Sequence variants of a minibinder against a Chlorobiaceae acyltransferase

The target was a phospholipid/glycerol acyltransferase domain-containing protein from Chlorobiaceae.

Target sequence: MIPVFFFVRARGVEHLRDRTGPLIFACNHNNSIESVLVPAFLTYHCGGRKISFVVDWMFGKIPFAGSLLELTDPMYVYHKRSTSRFLEAARPRELPSKDAVSRCCERLMSGRRIGLFPEGKRNRNPFRLLPGKTGVGHIALRSGVPVVPVGIDYAVRRKKAKIPVFGRIVLSIGEPICFDNLARLYRASGECSASVARAERHRLAARATERIMRALSGLCGKSCDPRDSTVSEEKENCSGNKKIREEPCPV

Starting binder sequence: SPEMEQALRKAQSALRNFNAILAFKNRVSEGSSEDDPPDLFELINQMLRETASMFKMFYKKYKRLKAQQ

In silico complex, binder last:
């Protein structure tokens, strides 16, 4: 019996047709089980081609879920700790030295596919997306690899004003997003001073992230709220920044 | 008969899976505090519910098919 695929339905699988290169899958995040079921389901629909999702190391230790997750070649992250001595004894002694963005880019450069949840944690709000973490933007622009937004929704969430813990998952696979122009600018910023280059890369990554989050909003049915734009604009106007001139980066 | 035997094997597998997950939960909970990540226990408890539901489903199917012999 294949119970995981019984509870998952997909739309937009045709957007993956004739794609043979690396891809970045970006998903909104409602429930912990998505970190196991969604990678397995997407790997199946990609003909068994593994999609390495960024996943908490502790999920890899759960019987059966960990085994299913291992079939997708996951990229474990280790920032969380447990108070359980049993789990902490299973934590690897040697951890990756590189940050997650660099590790994702290396996998993409080797021709692998990756997946991640830009919200950075599960979001129980049934109506609004969390702001996306800029890591997805940095990965997309540094690698030049297209981003496939995947909206995750549930059949009953709106009726109860909460996300069900288990139920029919509906995946909506969007059209791949290519950031060729932003990626070119991101690459060219390396000709500036280190501090200017870092600021420009962050700005470009934030723009890519916002585009990804807008696509997720349309796919999953949660609002993408640029809530801080009006507050941020008010704070900027109240500061003394109007007298400061910065030399623009040549690119 | 093959269908009945398959239903029994699936029920037995679901029960073994339930017990393995429960043993893991109990090991993690030993001496642990309330500070453990709620995401971990959310997933564990969901898997326990799912495997219990699968056991009930296959065992009911097994009993139905056995009564037809």
């Amino acid at each position: 019996m294949i119970p995981v695929f019984f509870f998952v339905r997909a739309r937009g699988v045709e957007h993956l047709r004739d794609r043979t290169g690396p891809l970045i899958f970006a998903c909104n995040h409602n429930n912990s089980i998505e970190s196991v079921l969604v990678p397995a389901f997407l790997t199946y629909h990609c003909g068994g081609r593994k999609i390495s999702f960024v996943v908490d190391w502790m999920f890899g230790k759960i019987p059966f879920a960990g085994s299913l997750l291992e079939l997708t070649d996951p990229m474990y992250v280790y920032h969380k700790r447990s108070t359980s001595r049993f789990l902490e004894a299973a934590r690897p002694r040697e951890l990756p030295s590189k940050d997650a963005v660099s590790r994702c880019c290396e996998r993409l450069m080797s021709g692998r596919r990756i997946g991640l949840f830009p919200e950075g944690k599960r979001n129980r709000n049934p109506f609004r997306l969390l702001p996306g973490k800029t890591g997805v933007g940095h990965i997309a622009l540094r690698s030049g690899v297209p981003v496939v937004p995947v909206g995750i929704d549930y059949a009953v969430r709106r009726k109860k004003a909460k996300i069900p813990v288990f139920g029919r998952i509906v995946l909506s696979i969007g059209e791949p997003i290519c950031f060729d122009n932003l990626a070119r600018l991101y690459r060219a910023s390396g000709e500036c001073s280190a501090s200017v280059a870092r600021a420009e890369r962050h700005r470009l990554a934030a723009r890519a992230t916002e585009r990804i989050m807008r696509a997720l909003s349309g796919l999953c049915g949660k609002s993408c709220d640029p809530r801080d734009s009006t507050v941020s604009e008010e704070k900027e106007n109240c500061s003394g920044n109007k007298k400061i001139r910065e030399e623009p980066c040549p690119v | 008969s093959p269908e009945m035997e398959q239903a029994l094997r699936k029920a037995q597998s679901a029960l073994r899976n339930f017990n393995a997950i429960l043993a893991f939960k109990n090991r993690v909970s030993e001496g642990s505090s309330e500070d453990d990540p709620p995401d971990l226990f959310e997933l564990i408890n969901q898997m326990l519910r799912e495997t219990a539901s699968m056991f009930k489903m296959f065992y009911k199917k097994y009993k139905r098919l056995k009564a037809q012999q």

Every structure and binding outcome here was predicted from a modeled interface, and none was measured.

The first step made the mutation K10H in the binder's first helix, where Lys10 had no lasting contact with the target. Computed binding went up, and this variant became the template, the design on which further mutations were made. His10 only grazed the target's Ile2, while the binder's Ala20 and Ile21 settled against target Pro63. A small shift of the helix may have helped, but the histidine's own contact explained little.

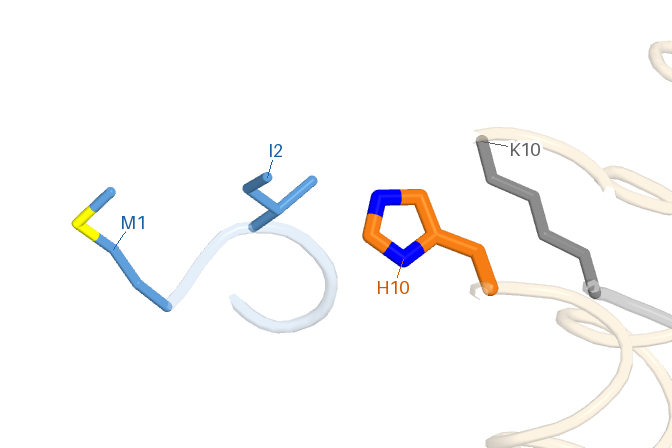
K10H beside target Met1 and Ile2, with the old side chain in gray, the new one in orange and target residues in blue. Only one of the repeated predictions is pictured each time, with dashes for its possible hydrogen bonds; the description keeps to bonds found in a majority of the models.

Step two paired L43F with M47H in the second helix. Leu43 had rested among the target's Ser32, Ile33, Val36, Phe59 and Ile62, and Met47 against its Ile33, Phe64 and Ala65. The variant was predicted to bind far more weakly and was dropped. Phe43 kept the leucine's partners and also reached target Ala65, while His47 traded the methionine's packing for a hydrogen bond to the backbone of target Pro63. Crowding by the larger ring, a polar group on a greasy surface, or both could have been responsible.

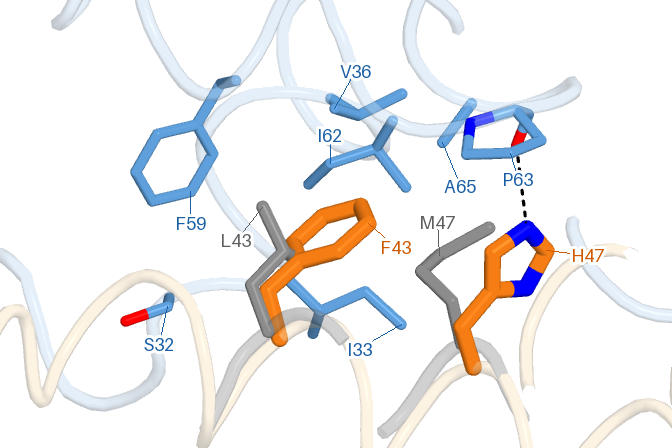
L43F and M47H among target Ser32, Ile33, Val36, Phe59, Ile62, Pro63 and Ala65.

Step three combined G31D, at the end of the first helix, with Q46Y in the second. Gly31 had no steady partner, and Gln46 lay against the target's Ile33. The pair came out ahead in the prediction and joined the template. Asp31 hydrogen-bonded to target Ser84 and to the backbone of Arg85 and Phe86 just beyond it, while Tyr46 stayed on Ile33. A carboxylate suits the exposed backbone NH groups where a helix begins, which offered a plausible reason, although the two mutations were not tested apart.

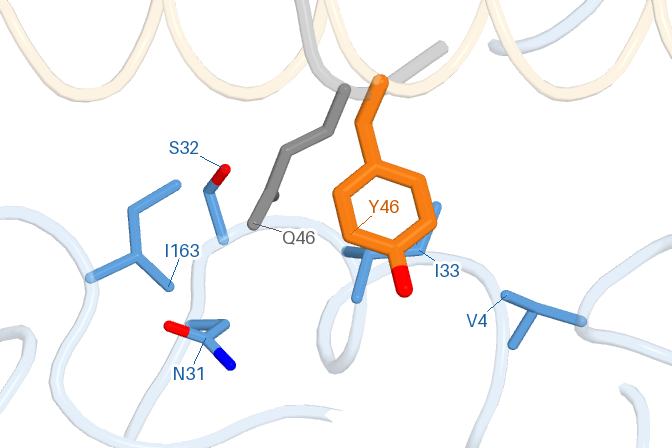
Q46Y with target Val4, Asn31, Ser32, Ile33 and Ile163.

Next came F24T and M47I. The binder's Phe24, in the first helix, spanned the target's Lys61, Ile62, Pro63, Phe86 and Leu87, and Met47 touched target Phe64 and Ala65. Predicted binding was greatly reduced, so the template stood. Thr24 reached only Pro63, whereas Ile47 retained the methionine's partners. Losing a ring that bridged separate stretches of the target seemed the likelier cause, though a cost from Ile47 could not be excluded.

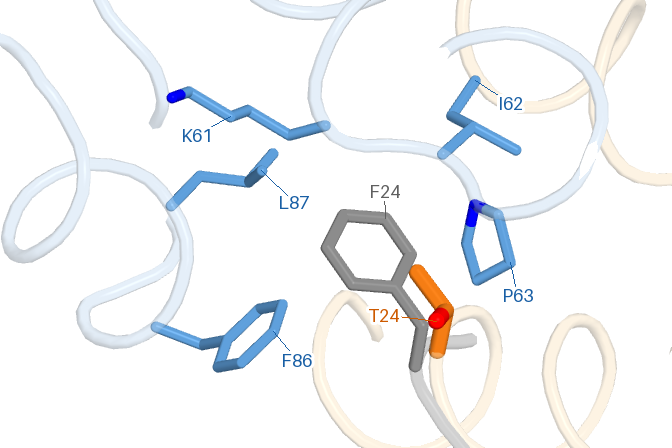
F24T facing target Lys61, Ile62, Pro63, Phe86 and Leu87.

In step five, Y46E replaced the binder tyrosine that leaned on target Ile33. Predicted binding was essentially unchanged, and Tyr46 stayed. Glu46 lay against the target's Ser32 and Ile33 and hydrogen-bonded to their backbone. The position apparently did not require an aromatic ring, perhaps because polar contacts could stand in for it.

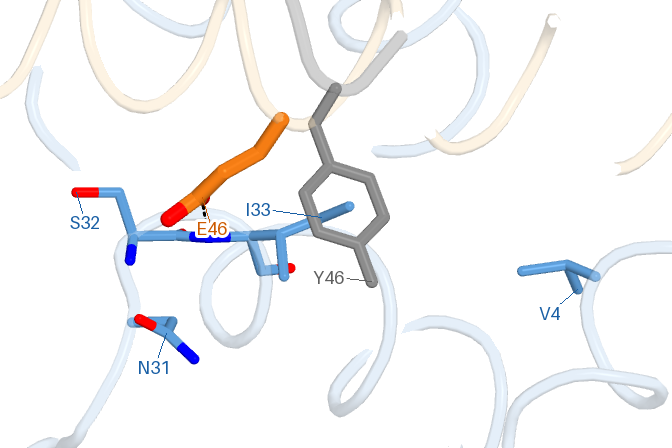
Y46E near target Val4, Asn31, Ser32 and Ile33.

Step six introduced I21T in the first helix and E50L in the second. Ile21 had touched the target's Pro63 and Phe64, while Glu50 had met its Pro3 and Val4, with a hydrogen bond to the Val4 backbone. The variant came out about level in the prediction and was not kept. Thr21 only brushed the target, and Leu50 found target Phe7 and Phe166. New hydrophobic packing may have offset the loss at position 21, or neither mutation may have mattered much.

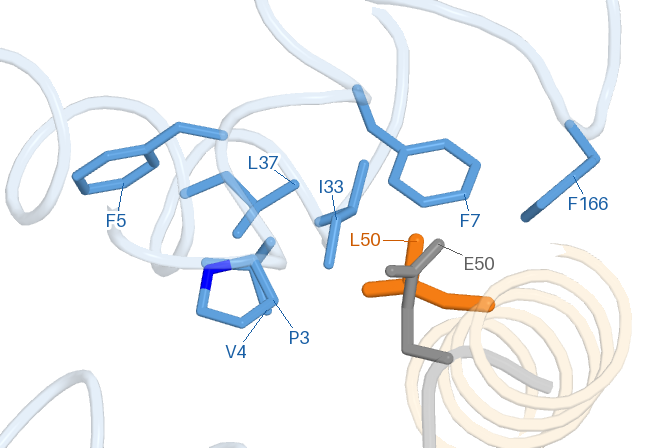
E50L with target Pro3, Val4, Phe5, Phe7, Ile33, Leu37 and Phe166.

Step seven made F24Q alone, replacing the ring that lay between the target's Lys61 to Pro63 stretch and its Phe86 and Leu87. By the model, this variant was far less likely to bind, and it was set aside. It could not be placed reliably on the target, so its contacts were unknown. This single mutation isolated the importance of Phe24, whose broad nonpolar face a flexible amide presumably could not replace.

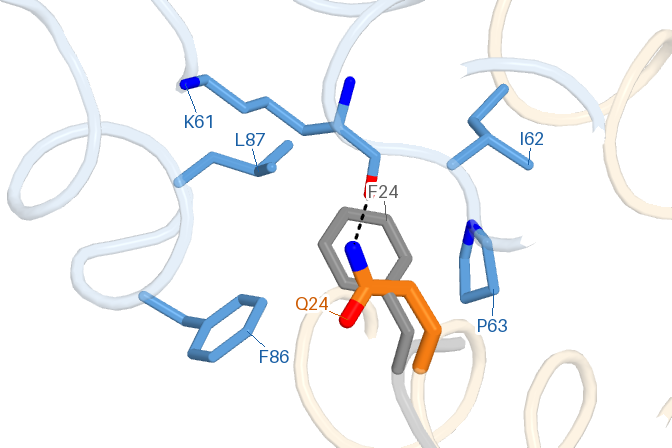
F24Q with target Lys61, Ile62, Pro63, Phe86 and Leu87.

The mutation in step eight was L43Y. Leu43 sat among target Ser32, Ile33, Val36, Phe59 and Ile62, its backbone hydrogen-bonded to that serine. Computed binding went down sharply, and the leucine was retained. Tyr43 touched the same residues plus target Ala65, but the binder's Asp39 lost its salt bridge to target Lys80. As with phenylalanine earlier, the ring may have been too bulky for the site. Touching more of the target did not mean fitting it better.

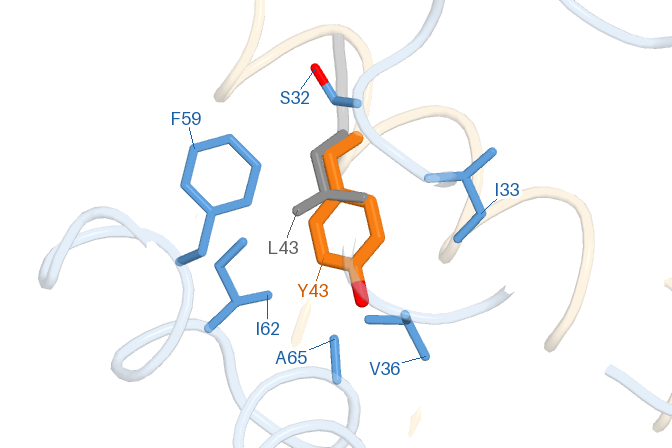
L43Y among target Ser32, Ile33, Val36, Phe59, Ile62 and Ala65.

Step nine made R27L in the first helix, where Arg27 lay against the target's Phe86. The variant fell far behind the template in the prediction. Leu27 still touched Phe86, while the binder's Ala20 and Ile21 slipped off target Pro63 and its Leu43 off target Val36. Arginine can pair its flat, charged end with an aromatic ring as leucine cannot, but the contacts did not clearly explain so large a drop.

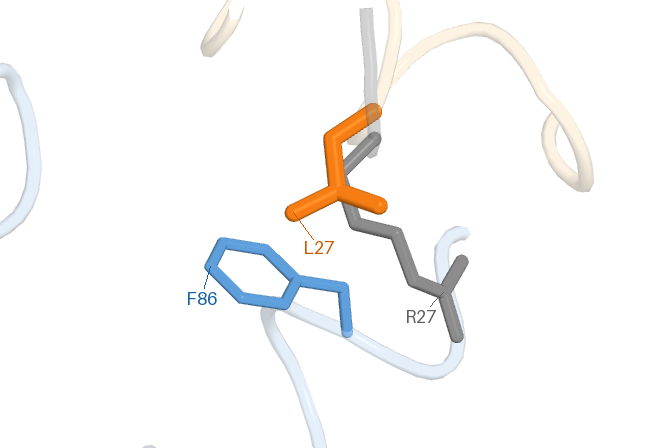
R27L beside target Phe86.

Step ten put two glycines into the first helix, A20G and R27G. Ala20 had rested on target Pro63, and Arg27 on target Phe86. Predicted binding was reduced, and neither mutation was kept. Both glycines made only glancing contact, so lost packing and a less stable helix were reasonable suspects. Why this pair cost less than R27L alone was unclear.

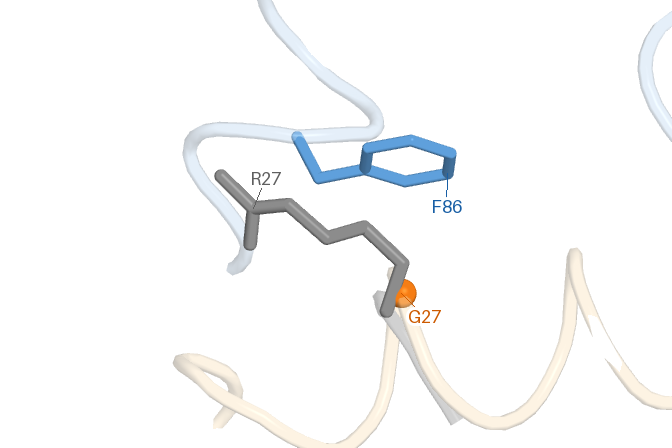
R27G beside target Phe86.

Step eleven joined F24I to D36L, in the loop between the binder's helices. Phe24 covered the target patch around Pro63 and Phe86, and Asp36 hydrogen-bonded to target Ser82 and Thr83. The model rated the variant much less likely to bind, leaving the template in place. No dependable bound arrangement emerged. Isoleucine may have lacked the ring's reach despite being hydrophobic, but the removal of the loop's carboxylate could also have contributed.

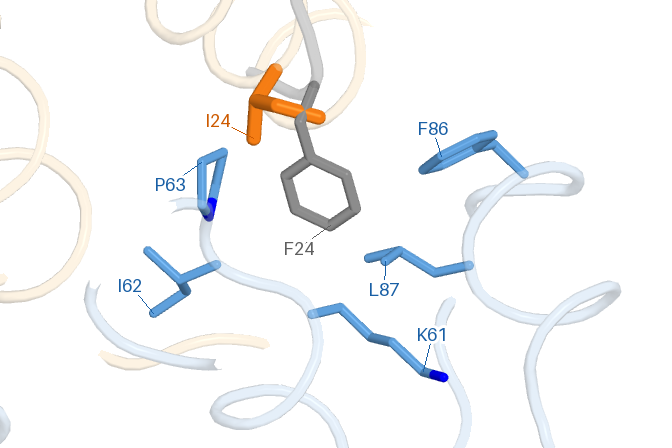
F24I with target Lys61, Ile62, Pro63, Phe86 and Leu87.

A20F and R27I followed, again altering the alanine on target Pro63 and the arginine on target Phe86. Computed binding went down steeply, and the pair was discarded. The model found no convincing placement for this binder. A phenylalanine might not have fitted where alanine sat, though the earlier R27L result suggested that losing the arginine could have been enough.

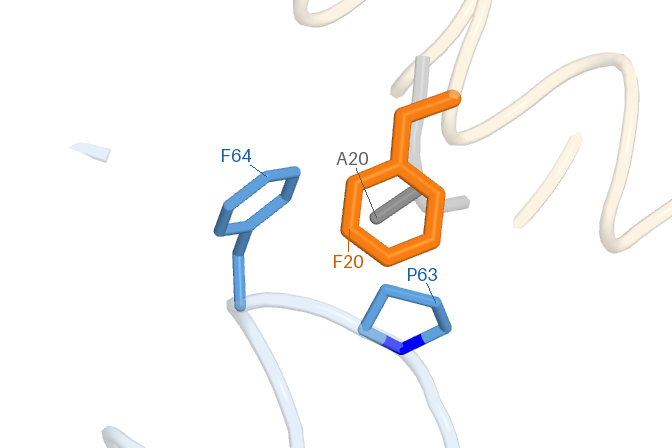
A20F next to target Pro63 and Phe64.

In step thirteen, D31H replaced the aspartate that hydrogen-bonded to the target's Ser84 and to the backbone of its Arg85 and Phe86. The variant was predicted to bind more weakly, so Asp31 remained. His31 merely skimmed that stretch and made none of those bonds. This supported the inference that a compact, negatively charged acceptor suited the start of the target helix.

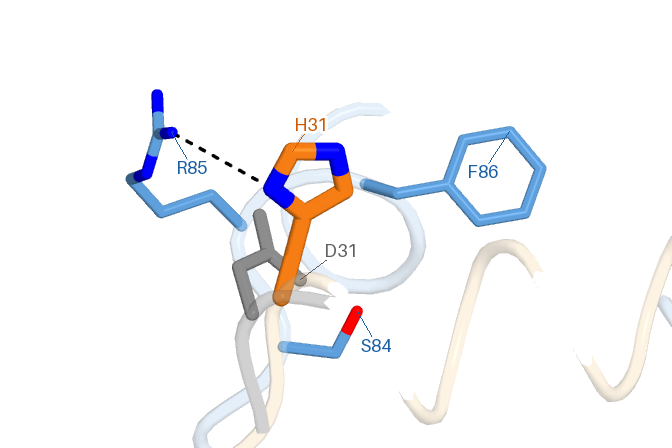
D31H near target Ser84, Arg85 and Phe86.

Step fourteen combined D31L with L43H. Asp31 held the target's Ser84 to Phe86 segment, and Leu43 filled the site lined by target Ile33, Val36, Phe59 and Ile62. The pair came out far behind in the prediction and was not carried forward. Its position on the target was too uncertain to read contacts from. It had put a nonpolar group at a hydrogen-bonding site and a polar ring at a hydrophobic one, and either mismatch might have hurt.

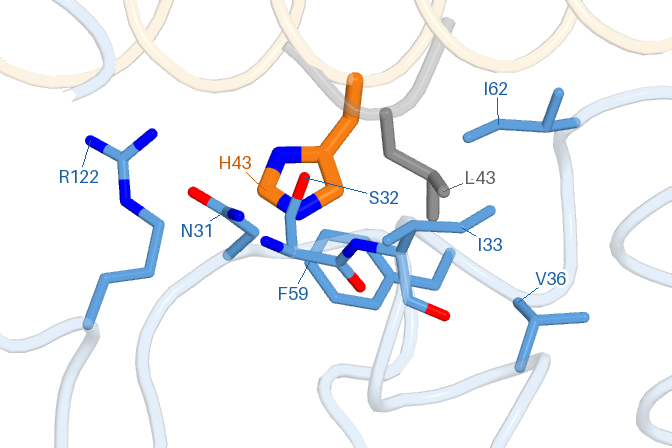
L43H, with the variant laid onto the template's pose, among target Asn31, Ser32, Ile33, Val36, Phe59, Ile62 and Arg122.

Step fifteen made L40I near the start of the second helix, where Leu40 touched target Met58, Phe59 and Ile62. Computed binding held about steady, and the template kept its leucine. Ile40 lost Phe59 but stayed on Met58 and Ile62, so a similarly sized hydrophobic side chain appeared sufficient.

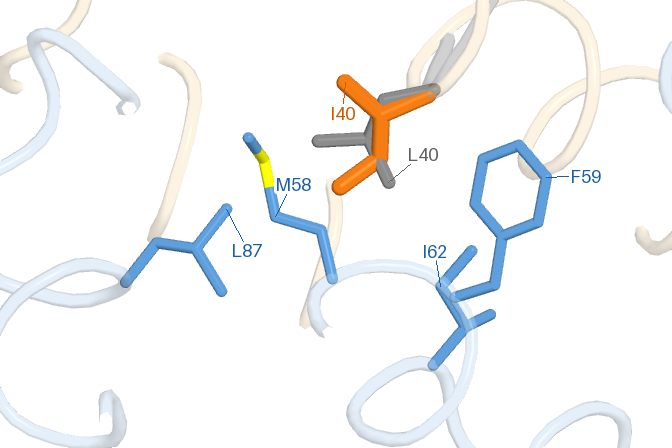
L40I with target Met58, Phe59, Ile62 and Leu87.

Step sixteen paired the loop mutation P37E with E50L. Pro37 had leaned on the target's Met58, and Glu50 on its Pro3 and Val4. The variant was predicted to bind more tightly and became the template. Glu37 hydrogen-bonded to target Ser82 and Thr83, Leu50 nestled against target Val4 and Phe7, and the binder's Asp31 gained a salt bridge to target Arg85. Each new side chain seemed matched to its surroundings, one polar and the other greasy. E50L had brought no gain alongside I21T, but neither mutation was tried alone, so the credit stayed with the pair.

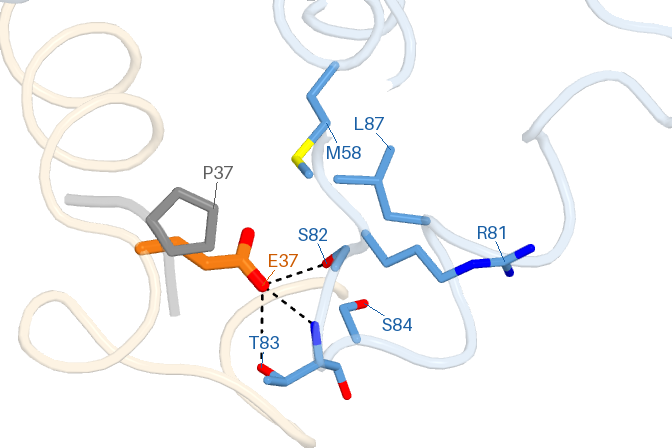
P37E with target Met58, Arg81, Ser82, Thr83, Ser84 and Leu87.

In step seventeen, N17D altered a first-helix residue that lay against target Phe64. Predicted binding was about the same, and Asn17 was kept. Asp17 made the same contact, suggesting that the added charge mattered little there.

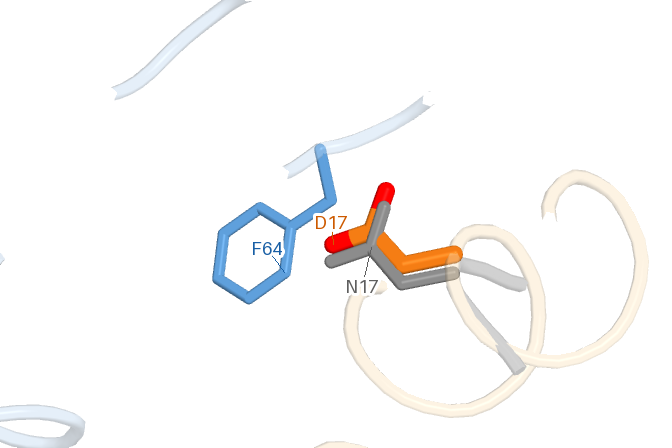
N17D beside target Phe64.

Step eighteen made D39E and L40N in the second helix. Asp39 formed salt bridges with the target's Lys80 and Arg122 and a backbone hydrogen bond to its Ser32, while Leu40 touched target Met58 and Ile62. The variant came out behind in the prediction and was dropped. Glu39 preserved the salt bridges but not the hydrogen bond, and Asn40 lost Ile62. Since isoleucine had been tolerated at position 40, reduced hydrophobic packing was a plausible cause, though the longer acid may have shared the blame.

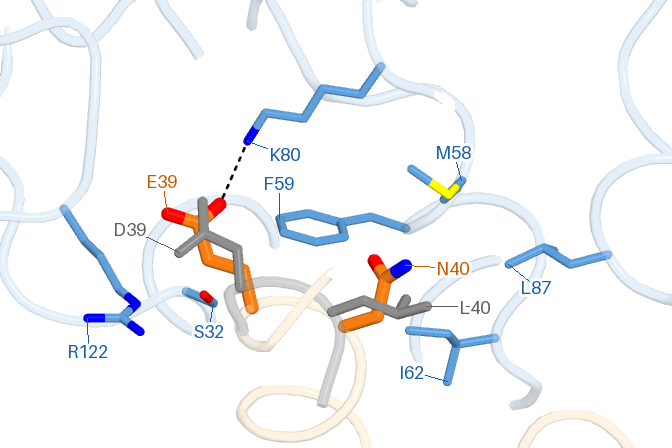
D39E and L40N with target Ser32, Met58, Phe59, Ile62, Lys80, Leu87 and Arg122.

The highest-ranked design was therefore the template from step sixteen, carrying K10H, G31D, P37E, Q46Y and E50L. It came out far ahead of the starting binder in the prediction, with a confidently modeled interface.

Final binder sequence: SPEMEQALRHAQSALRNFNAILAFKNRVSEDSSEDDEPDLFELINYMLRLTASMFKMFYKKYKRLKAQQ

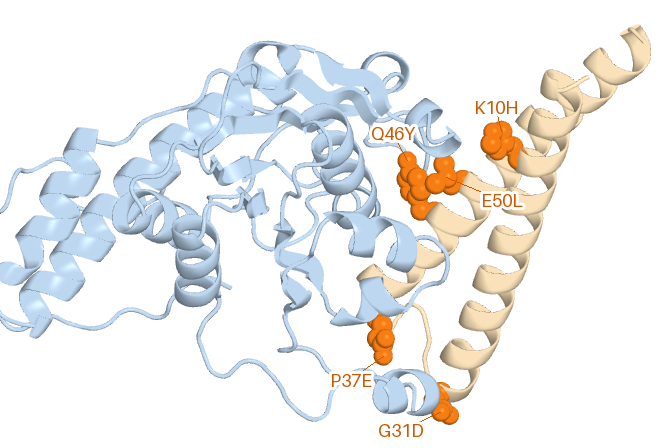
The whole final complex, with the target in pale blue, the binder in pale orange and the side chains that differ from the start as orange spheres.

For this target, the predictions favored a closely fitted hydrophobic center. The binder's Phe24 bridged the target's Lys61 to Pro63 stretch and its Phe86 and Leu87, and every variant with a smaller or polar replacement fared far worse. Position 43 did best as leucine against target Ile33, Val36, Phe59 and Ile62, and every variant with a ring there fell far behind. Arginine was preferred at position 27, over target Phe86, while position 40 accepted leucine or isoleucine.

Around that center, the predictions favored designs with acidic binder residues facing polar partners: Asp31 at the target's Ser84 and Arg85, Glu37 at its Ser82 and Thr83, and Asp39 at its Lys80 and Arg122. Histidine was preferred to lysine at binder position 10, Leu50 fitted beside target Val4 and Phe7, and positions 17 and 46 tolerated an acid. The modeled results argued against giving up the binder's Phe24, Arg27 or Asp31 and against enlarging Leu43. Less firmly, because the evidence came from paired mutations, they also discouraged glycine or a bulky ring at position 20 and polar side chains at positions 40 and 47.